# Editing a nanobody against a DUF5666 protein

The target is a DUF5666 domain-containing protein from Xanthomonadaceae.

Target sequence: MALAVAGCATTAGAPLAAGAQAAVEGTVVSVDTQPWTYDGHAVVEIDTRGHGRMAVHLPARWNLCKAPPVEVEALAVGMPVRAVGTVGAEGEMMVCESETHRLVPVD

Starting nanobody, numbered sequentially rather than by an antibody scheme: EVQLVESGGGLVQPGRSLTLSCAASGFTFSRYINGWYRQAPGKQRELVAAIRDGRTYYADSVKGRFTISRDNAKNSIYLQMNSLRPEDTALYYCAAKDVPFGRVYYWGQGTQVTVSS

Co-folded model of the target and the binder:
């Protein structure tokens, strides 16, 4: 599913394919920065519309990602967000390999 | 057998230079994000520098003093360390990380750098 806003015409949604780019919207459930202190990953879990709970991986800038840096400190539990990234294993997404990848608050 | 072998460490006076080398065998270094990490006694291991597809990253504490480079023909990376300071004293590790999810997959054994007056 390319660049579709979550919750549009395909609300229940086809499963996200590993390796594909996807866009989802959801609500932040947790923000884990423990990986950041050593390996450079932060992980933000979101409850999505149509794709269940997803772990959004946010590599640190030293992972040399093409994506703009995500302001992790500005994210809070309960915040509505939109994520664009590469789908990994089931329930995983990575914001890194494209300049269009992001994890941002929505109003 | 996959190995990363660091060399070039030693004892040097503040203000001097060292070049660290890391040679990889058993895999192709350029297919990964390559980096140098260091760990001082009593501190967490920290990333010092990384290189990927011509892009580089440096920790703030070493910017302007350290330079990472890669020689794909020799399957090696290097860390040029100039203007060394006592706080640069640490065990320096070479690493290769998987590009898709950025996890460290291979570590070297480390080479000691000691900077003291």
């Amino acid at each position: 599913m390319a660049l579709a806003v979550a919750g549009c015409a395909t609300t229940a949604g086809a499963p996200l394919a590993a390796g594909a780019q996807a866009a989802v919207e959801g609500t932040v459930v947790s923000v884990d920065t423990q990986p950041w202190t050593y390996d450079g990953h932060a992980v933000v879990e979101i409850d999505t519309r149509g794709h269940g709970r997803m772990a959004v991986h946010l590599p640190a800038r030293w992972n040399l990602c093409k994506a703009p840096p995500v302001e992790v400190e500005a994210l809070a539990v309960g915040m509505p967000v939109r994520a664009v990234g590469t789908v990994g294993a089931e329930g995983e997404m990575m914001v890194c390999e494209s300049e269009t990848h992001r994890l941002v608050p929505v109003d | 057998e996959v190995q990363l072998v660091e060399s070039g460490g030693g004892l040097v006076q503040p203000g001097r230079s060292l070049t660290l080398s890391c040679a990889a065998s058993g895999f192709t270094f350029s297919r990964y994000i390559n980096g140098w990490y260091r760990q001082a006694p009593g501190k967490q291991r920290e990333l010092v520098a990384a290189i990927r597809d011509g892009r580089t990253y440096y920790a703030d504490s070493v910017k302007g003093r350290f330079t990472i480079s890669r020689d794909n023909a020799k399957n090696s990376i290097y860390l040029q360390m100039n203007s060394l300071r006592p706080e640069d004293t640490a065990l320096y590790y070479c690493a290769a990380k998987d590009v898709p999810f950025g996890r460290v997959y291979y570590w070297g054994q480390g080479t000691q750098v000691t900077v003291s007056s």

All structures and binding outcomes here are computed predictions, not laboratory measurements.

## Design 1: p.Arg52Tyr/p.Pro100Leu

Q: What do tyrosine in CDR2 and leucine in CDR3 do to the starting nanobody, the initial reference?

A: They are predicted to diminish binding. Binder Arg52 forms a salt bridge with target Glu97, hydrogen-bonds to the target's Asn63 backbone and rests against its Leu64, while binder Pro100 only grazes target Met94. The variant cannot be placed reliably, but losing the positive charge is a plausible cost.

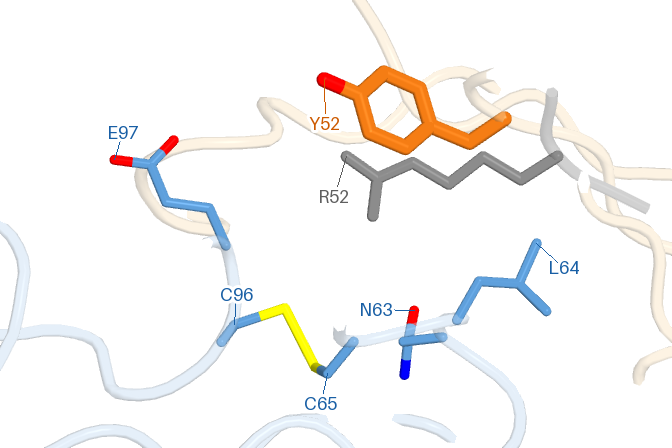
The p.Arg52Tyr edit, with the old side chain gray, the new one orange, and target residues including Asn63, Leu64 and Glu97 blue. Here and below, any dashes link polar atoms that lie close in one sampled model; a bond that most other predictions lack is treated as absent in the text.

## Design 2: p.Arg52Phe/p.Phe101Trp

Q: How does phenylalanine at position 52 fare alongside a larger ring in CDR3?

A: The pair underperforms the reference in silico. Binder Phe101 lies against His57, Gly88 and Met94 on the target's strands. Tryptophan may fit there less well, and Phe52 cannot form a salt bridge, though the new contacts are uncertain.

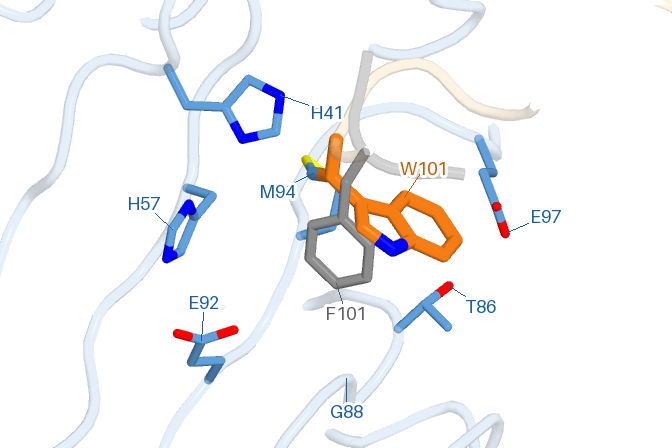
The p.Phe101Trp edit near target His57, Gly88 and Met94.

## Design 3: p.Arg52Tyr/p.Tyr57Ile

Q: What if CDR2 gains a ring at position 52 and loses one at 57?

A: This is predicted to be deleterious. Binder Tyr57 leans on the target's helical Arg61 and Trp62. Without a trustworthy structure of the variant, any effect of branched isoleucine there is inseparable from the loss of binder Arg52.

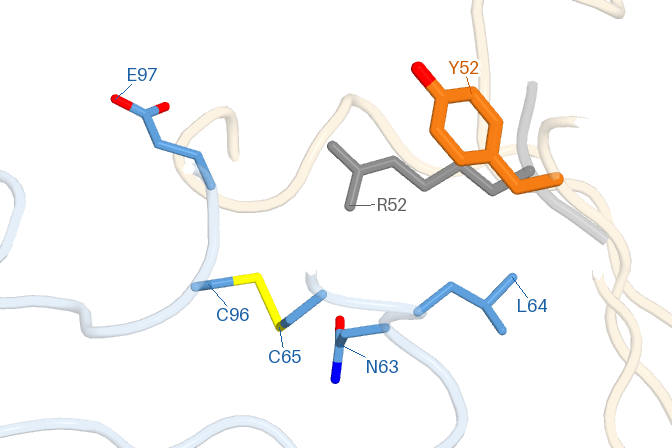
The p.Arg52Tyr edit beside target Asn63, Leu64 and Glu97.

## Design 4: p.Arg52Lys/p.Arg55Lys

Q: Can lysines stand in for two CDR2 arginines?

A: The exchange is predicted to diminish binding. Binder Arg52 and Arg55 hydrogen-bond to the target backbone at Asn63 and Leu64, respectively. Where the lysines settle is unclear, but since charge is preserved, arginine's reach and multiple hydrogen-bond donors may matter.

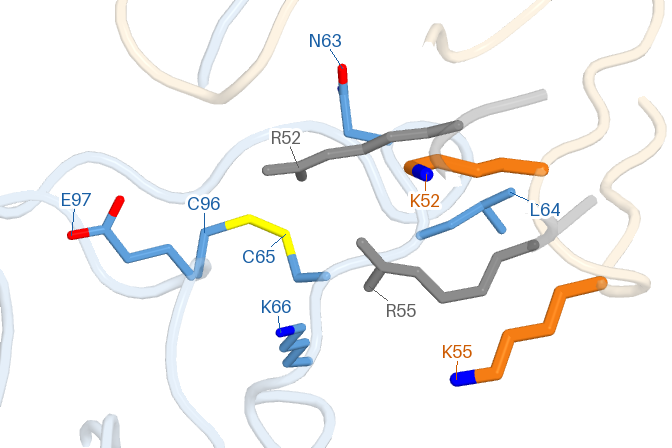
The p.Arg52Lys/p.Arg55Lys edits with target Asn63, Leu64, Lys66 and Glu97.

## Design 5: p.Ile33Ser/p.Lys97Tyr

Q: What follows from serine in CDR1 and tyrosine at the start of CDR3?

A: The design underperforms in silico and has no dependable binding geometry. In the reference, binder Ile33 touches target Asn63, while binder Lys97 hydrogen-bonds to it and lies along target Trp62. Serine may be too short, and tyrosine too rigid, to preserve this arrangement.

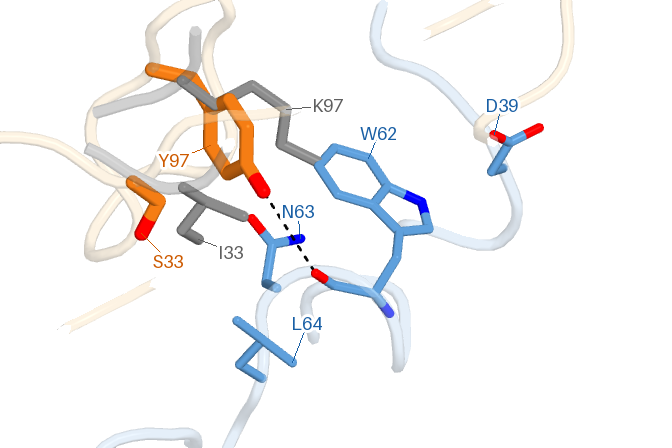
The p.Ile33Ser/p.Lys97Tyr edits around target Asp39, Trp62 and Asn63.

## Design 6: p.Lys97Phe/p.Phe101Trp

Q: How does a more aromatic CDR3 compare?

A: The predicted effect is deleterious. Phenylalanine cannot reproduce binder Lys97's hydrogen bond to target Asn63, and tryptophan might crowd target His57 and Met94. The modelled complex is too uncertain to distinguish these explanations.

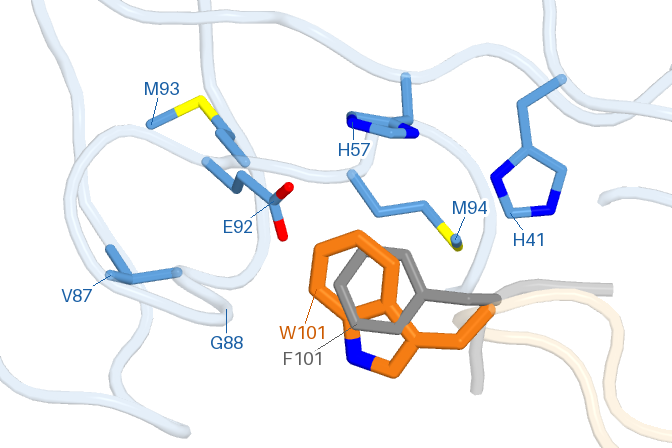
The p.Phe101Trp edit facing target His57, Gly88 and Met94.

## Design 7: p.Arg52Tyr/p.Pro100Ile

Q: What happens when Tyr52 is paired with isoleucine in CDR3?

A: Binding is predicted to diminish, and the new contacts remain unresolved. Binder Pro100 offers little contact to lose, so suspicion falls on removing Arg52 and its salt bridge to target Glu97, although replacing proline could also reshape the loop.

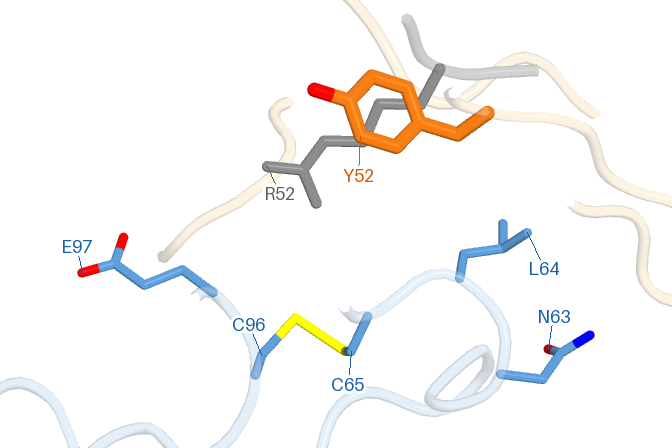
The p.Arg52Tyr edit alongside target Asn63, Leu64 and Glu97.

## Design 8: p.Lys97Asn/p.Tyr105Phe

Q: How does CDR3 respond to a shorter polar residue at 97 and no hydroxyl at 105?

A: The combination is predicted to be deleterious. Binder Tyr105 has no persistent target partner, whereas Lys97 reaches target Trp62 and Asn63. Asparagine may fall short of them, but no reliable placement confirms this.

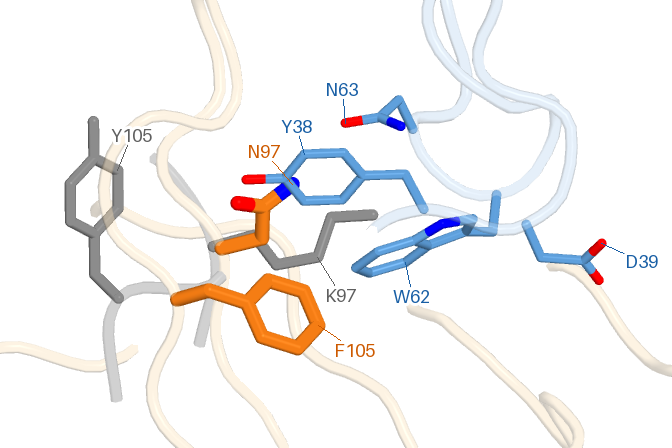
The p.Lys97Asn/p.Tyr105Phe edits near target Tyr38, Asp39, Trp62 and Asn63.

## Design 9: p.Arg55Ala/p.Phe101Tyr

Q: What about trimming a CDR2 arginine while adding a hydroxyl in CDR3?

A: This design underperforms in silico, with its orientation on the target in doubt. Alanine cannot supply binder Arg55's side-chain hydrogen bonding to the target Leu64 backbone. The added hydroxyl may also be costly to bury near target Met94.

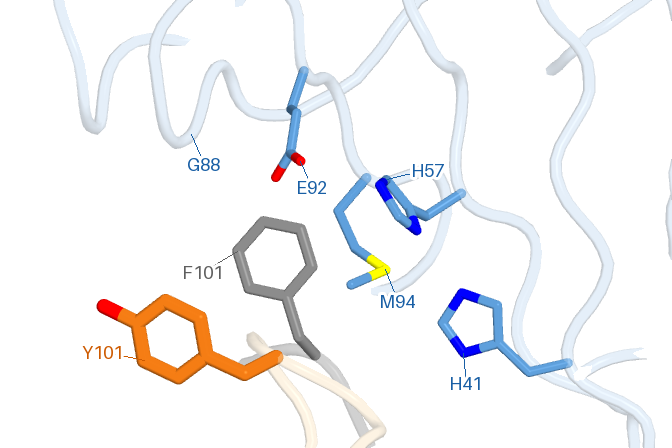
The p.Phe101Tyr edit beside target His57, Gly88 and Met94.

## Design 10: p.Gly102Arg/p.Arg103Ile

Q: What if CDR3's arginine moves back one position and isoleucine takes its place?

A: The change is predicted to be neutral, so the starting nanobody remains the reference. Binder Gly102 only brushes target His41 and Met94, and Arg103 has no lasting contact. Little seems to be at stake, though the new side chains cannot be located with confidence.

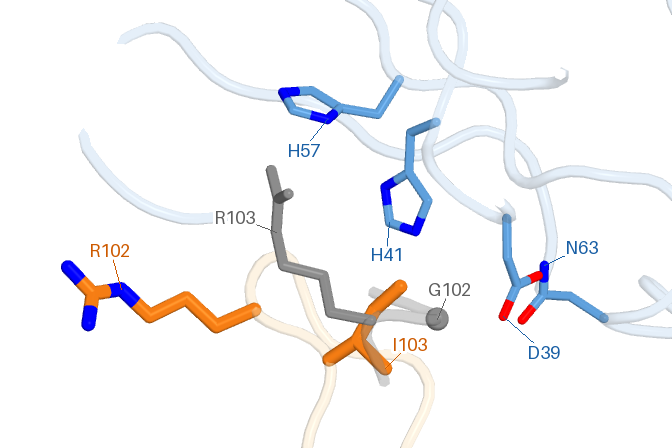
The p.Gly102Arg/p.Arg103Ile edits with target Asp39, His41, His57 and Asn63.

## Design 11: p.Ile33Tyr/p.Gly102Ala

Q: How do larger side chains in CDR1 and CDR3 fare?

A: They are predicted to diminish binding. Tyrosine may be too bulky where binder Ile33 meets target Asn63, and alanine restricts the backbone near target His41. Neither idea can be checked against a credible structure.

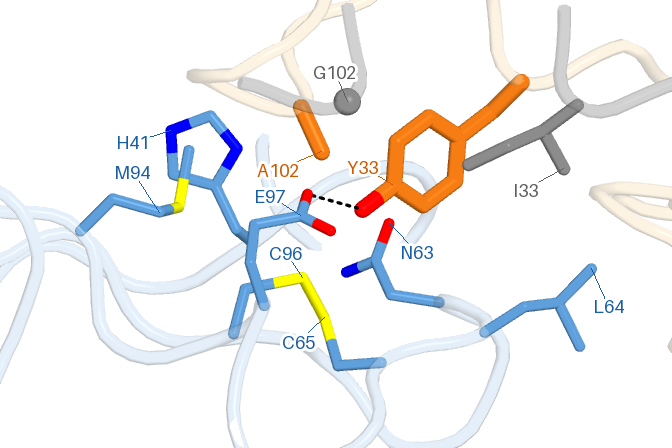
The p.Ile33Tyr/p.Gly102Ala edits near target His41, Asn63 and Met94.

## Design 12: p.Ala50Trp/p.Ile51Met

Q: What comes of placing tryptophan and methionine side by side in CDR2?

A: The result underperforms the reference in silico. Binder Ala50 skims target Trp62 and Leu64, and binder Ile51 just reaches the latter. Tryptophan could overfill this space, although the variant's fit is undetermined.

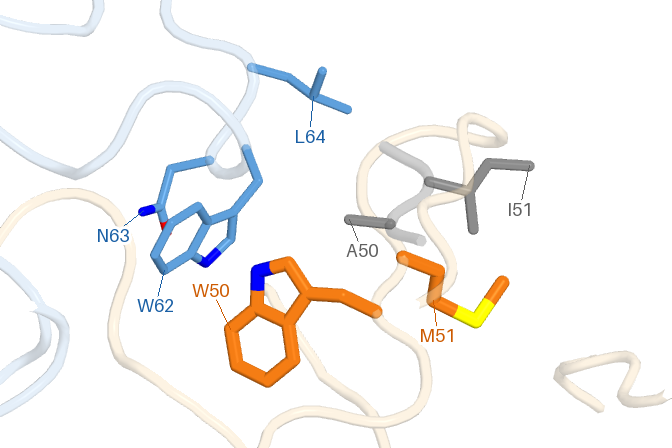
The p.Ala50Trp/p.Ile51Met edits beside target Trp62, Asn63 and Leu64.

## Design 13: p.Tyr57Leu/p.Pro100Gly

Q: What do leucine in CDR2 and glycine in CDR3 do together?

A: They are predicted to boost binding, and this design becomes the reference. Binder Leu57 keeps tyrosine's contacts with target Arg61 and Trp62, while Gly100 lightly touches target His41 as well as Met94.

Elsewhere, binder Leu47, Ala50 and Arg103 settle against target Tyr38, Trp62 and His41, respectively, and binder Lys97 leaves Trp62. A smaller hydrophobic side chain and a freer loop may let the surfaces fit more closely, but neither edit can be credited alone.

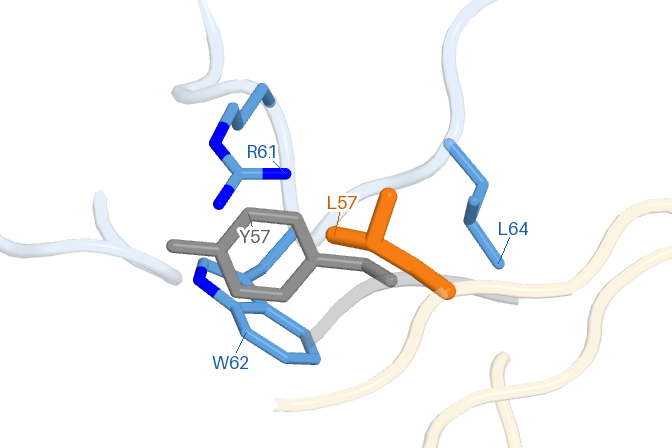
The p.Tyr57Leu edit with target Arg61, Trp62 and Leu64.

## Design 14: p.Val99Thr/p.Arg103Ile

Q: What if CDR3 becomes more polar at 99 and hydrophobic at 103?

A: This is predicted to be beneficial, and both edits join the reference. Binder Ile103 retains arginine's contact with target His41 and adds Gly40, suggesting that a compact nonpolar group suits this target loop. Binder Thr99 keeps valine's faint contact with target Met94 but loses the one with Glu97. Ile103 also appears in the neutral design 10, so any benefit from it may depend on context.

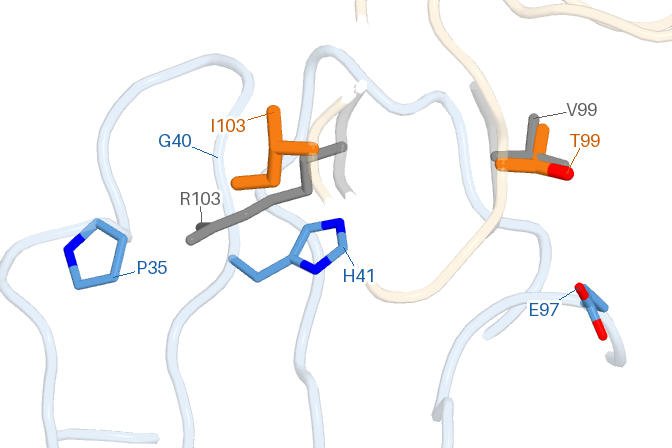
The p.Val99Thr/p.Arg103Ile edits near target Gly40, His41 and Glu97.

## Design 15: p.Asp98Thr/p.Gly102Arg

Q: How does removing an acid and adding an arginine in CDR3 play out?

A: The design outperforms the reference in silico and replaces it. Neither position holds a steady target contact before or after, but binder Lys97 gains a hydrogen bond to the target Asp39 backbone. The effect may be indirect, through loop shape or a more positive charge.

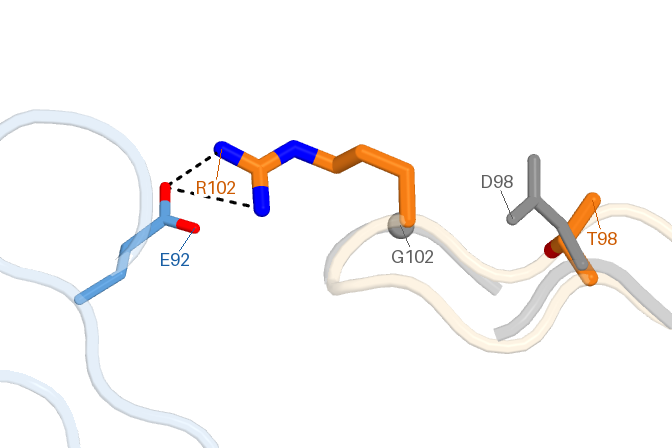
The p.Asp98Thr/p.Gly102Arg edits with target Glu92.

## Design 16: p.Arg55Leu/p.Phe101Ala

Q: What is the effect of smaller, aliphatic residues at 55 in CDR2 and 101 in CDR3?

A: They are predicted to be deleterious and are not kept. Binder Phe101 spans target His57, Gly88, Glu92, Met93 and Met94, whereas alanine reaches only His57. Binder Leu55 touches target Leu64 but gives up arginine's hydrogen bond there and its contact with target Lys66.

Binder Arg52 also loses its salt bridge. These losses apparently outweigh relief from two like-charge pairings, binder Arg55 with target Lys66 and binder Asp53 with target Glu97.

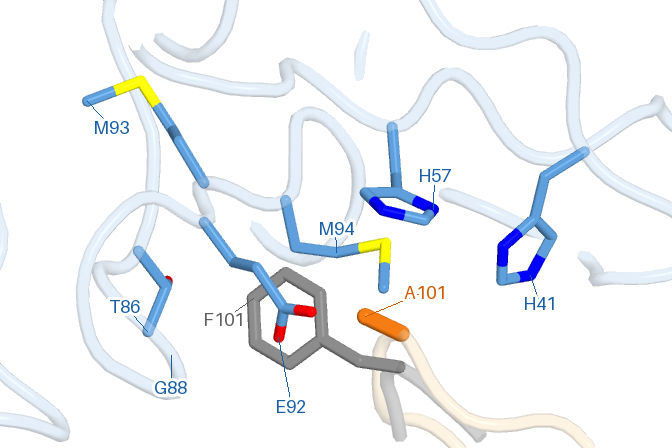
The p.Phe101Ala edit facing target His57, Gly88, Glu92, Met93 and Met94.

## Design 17: p.Leu57Tyr/p.Phe101His

Q: What happens when tyrosine returns to CDR2 and histidine enters CDR3?

A: Binding is predicted to diminish sharply, and the reference stands. Binder Tyr57 touches target Leu64 in addition to Arg61 and Trp62. Binder His101 loses target Gly88, keeps phenylalanine's other partners and hydrogen-bonds to the target backbone at Met93 and Met94. Both like-charge pairings disappear, as does binder Arg55's packing against target Lys66.

The contacts alone do not explain so large a drop. Burying polar histidine may cost more than its hydrogen bonds repay, and tyrosine may undo the fit gained in design 13.

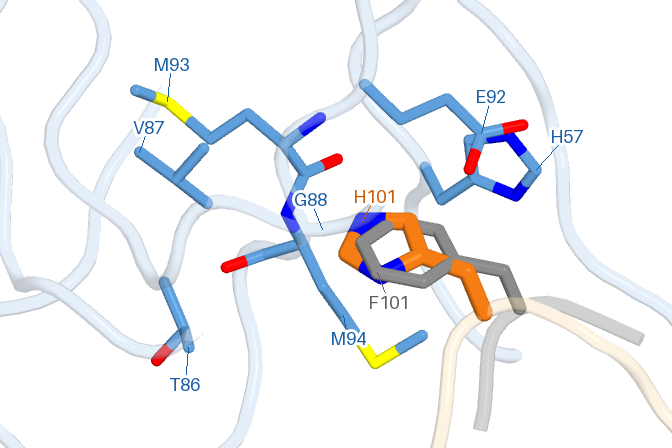
The p.Phe101His edit beside target His57, Gly88, Met93 and Met94.

## The final design

Design 15 is the best overall and far outperforms the starting nanobody in silico, with a confidently modelled interface. It carries p.Tyr57Leu/p.Asp98Thr/p.Val99Thr/p.Pro100Gly/p.Gly102Arg/p.Arg103Ile.

Final sequence: EVQLVESGGGLVQPGRSLTLSCAASGFTFSRYINGWYRQAPGKQRELVAAIRDGRTLYADSVKGRFTISRDNAKNSIYLQMNSLRPEDTALYYCAAKTTGFRIVYYWGQGTQVTVSS

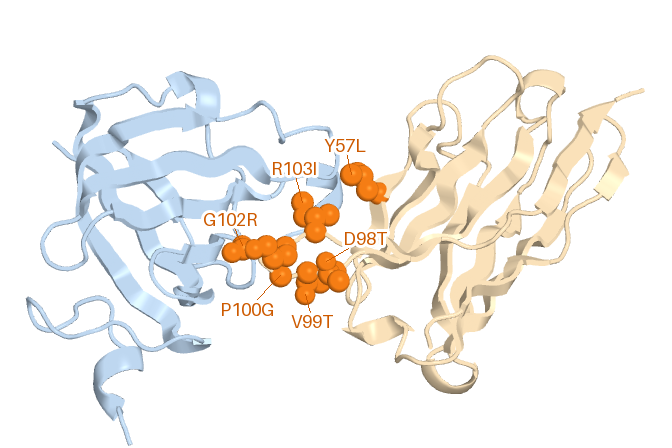
The final complex, with the target pale blue, the binder pale orange and side chains that differ from the start as orange spheres.

## What this target wants from a binder

Around the target's Arg61 to Lys66 stretch, the predictions favor binder Arg52 and Arg55 for hydrogen bonds to the backbone, with Arg52 also pairing with target Glu97. Modest nonpolar side chains, binder Ile33, Ala50 and Leu57, complete that patch. On the target's strands, they favor the plain aromatic ring of binder Phe101.

At the target's Tyr38 to His41 loop, binder Leu47 and Ile103 supply nonpolar contact, while binder Tyr37, Lys97 and Tyr105 hydrogen-bond to target Asp39. The long lysine also reaches target Asn63. Binder Thr98, Thr99, Gly100 and Arg102 belong to the favored CDR3 despite little direct contact.

The predictions argue against replacing binder Arg52, Arg55, Lys97 or Phe101, even with similar residues, and against resizing Ile33 or adding bulk at Ala50. Because every design changes two residues, each single-position preference remains an inference.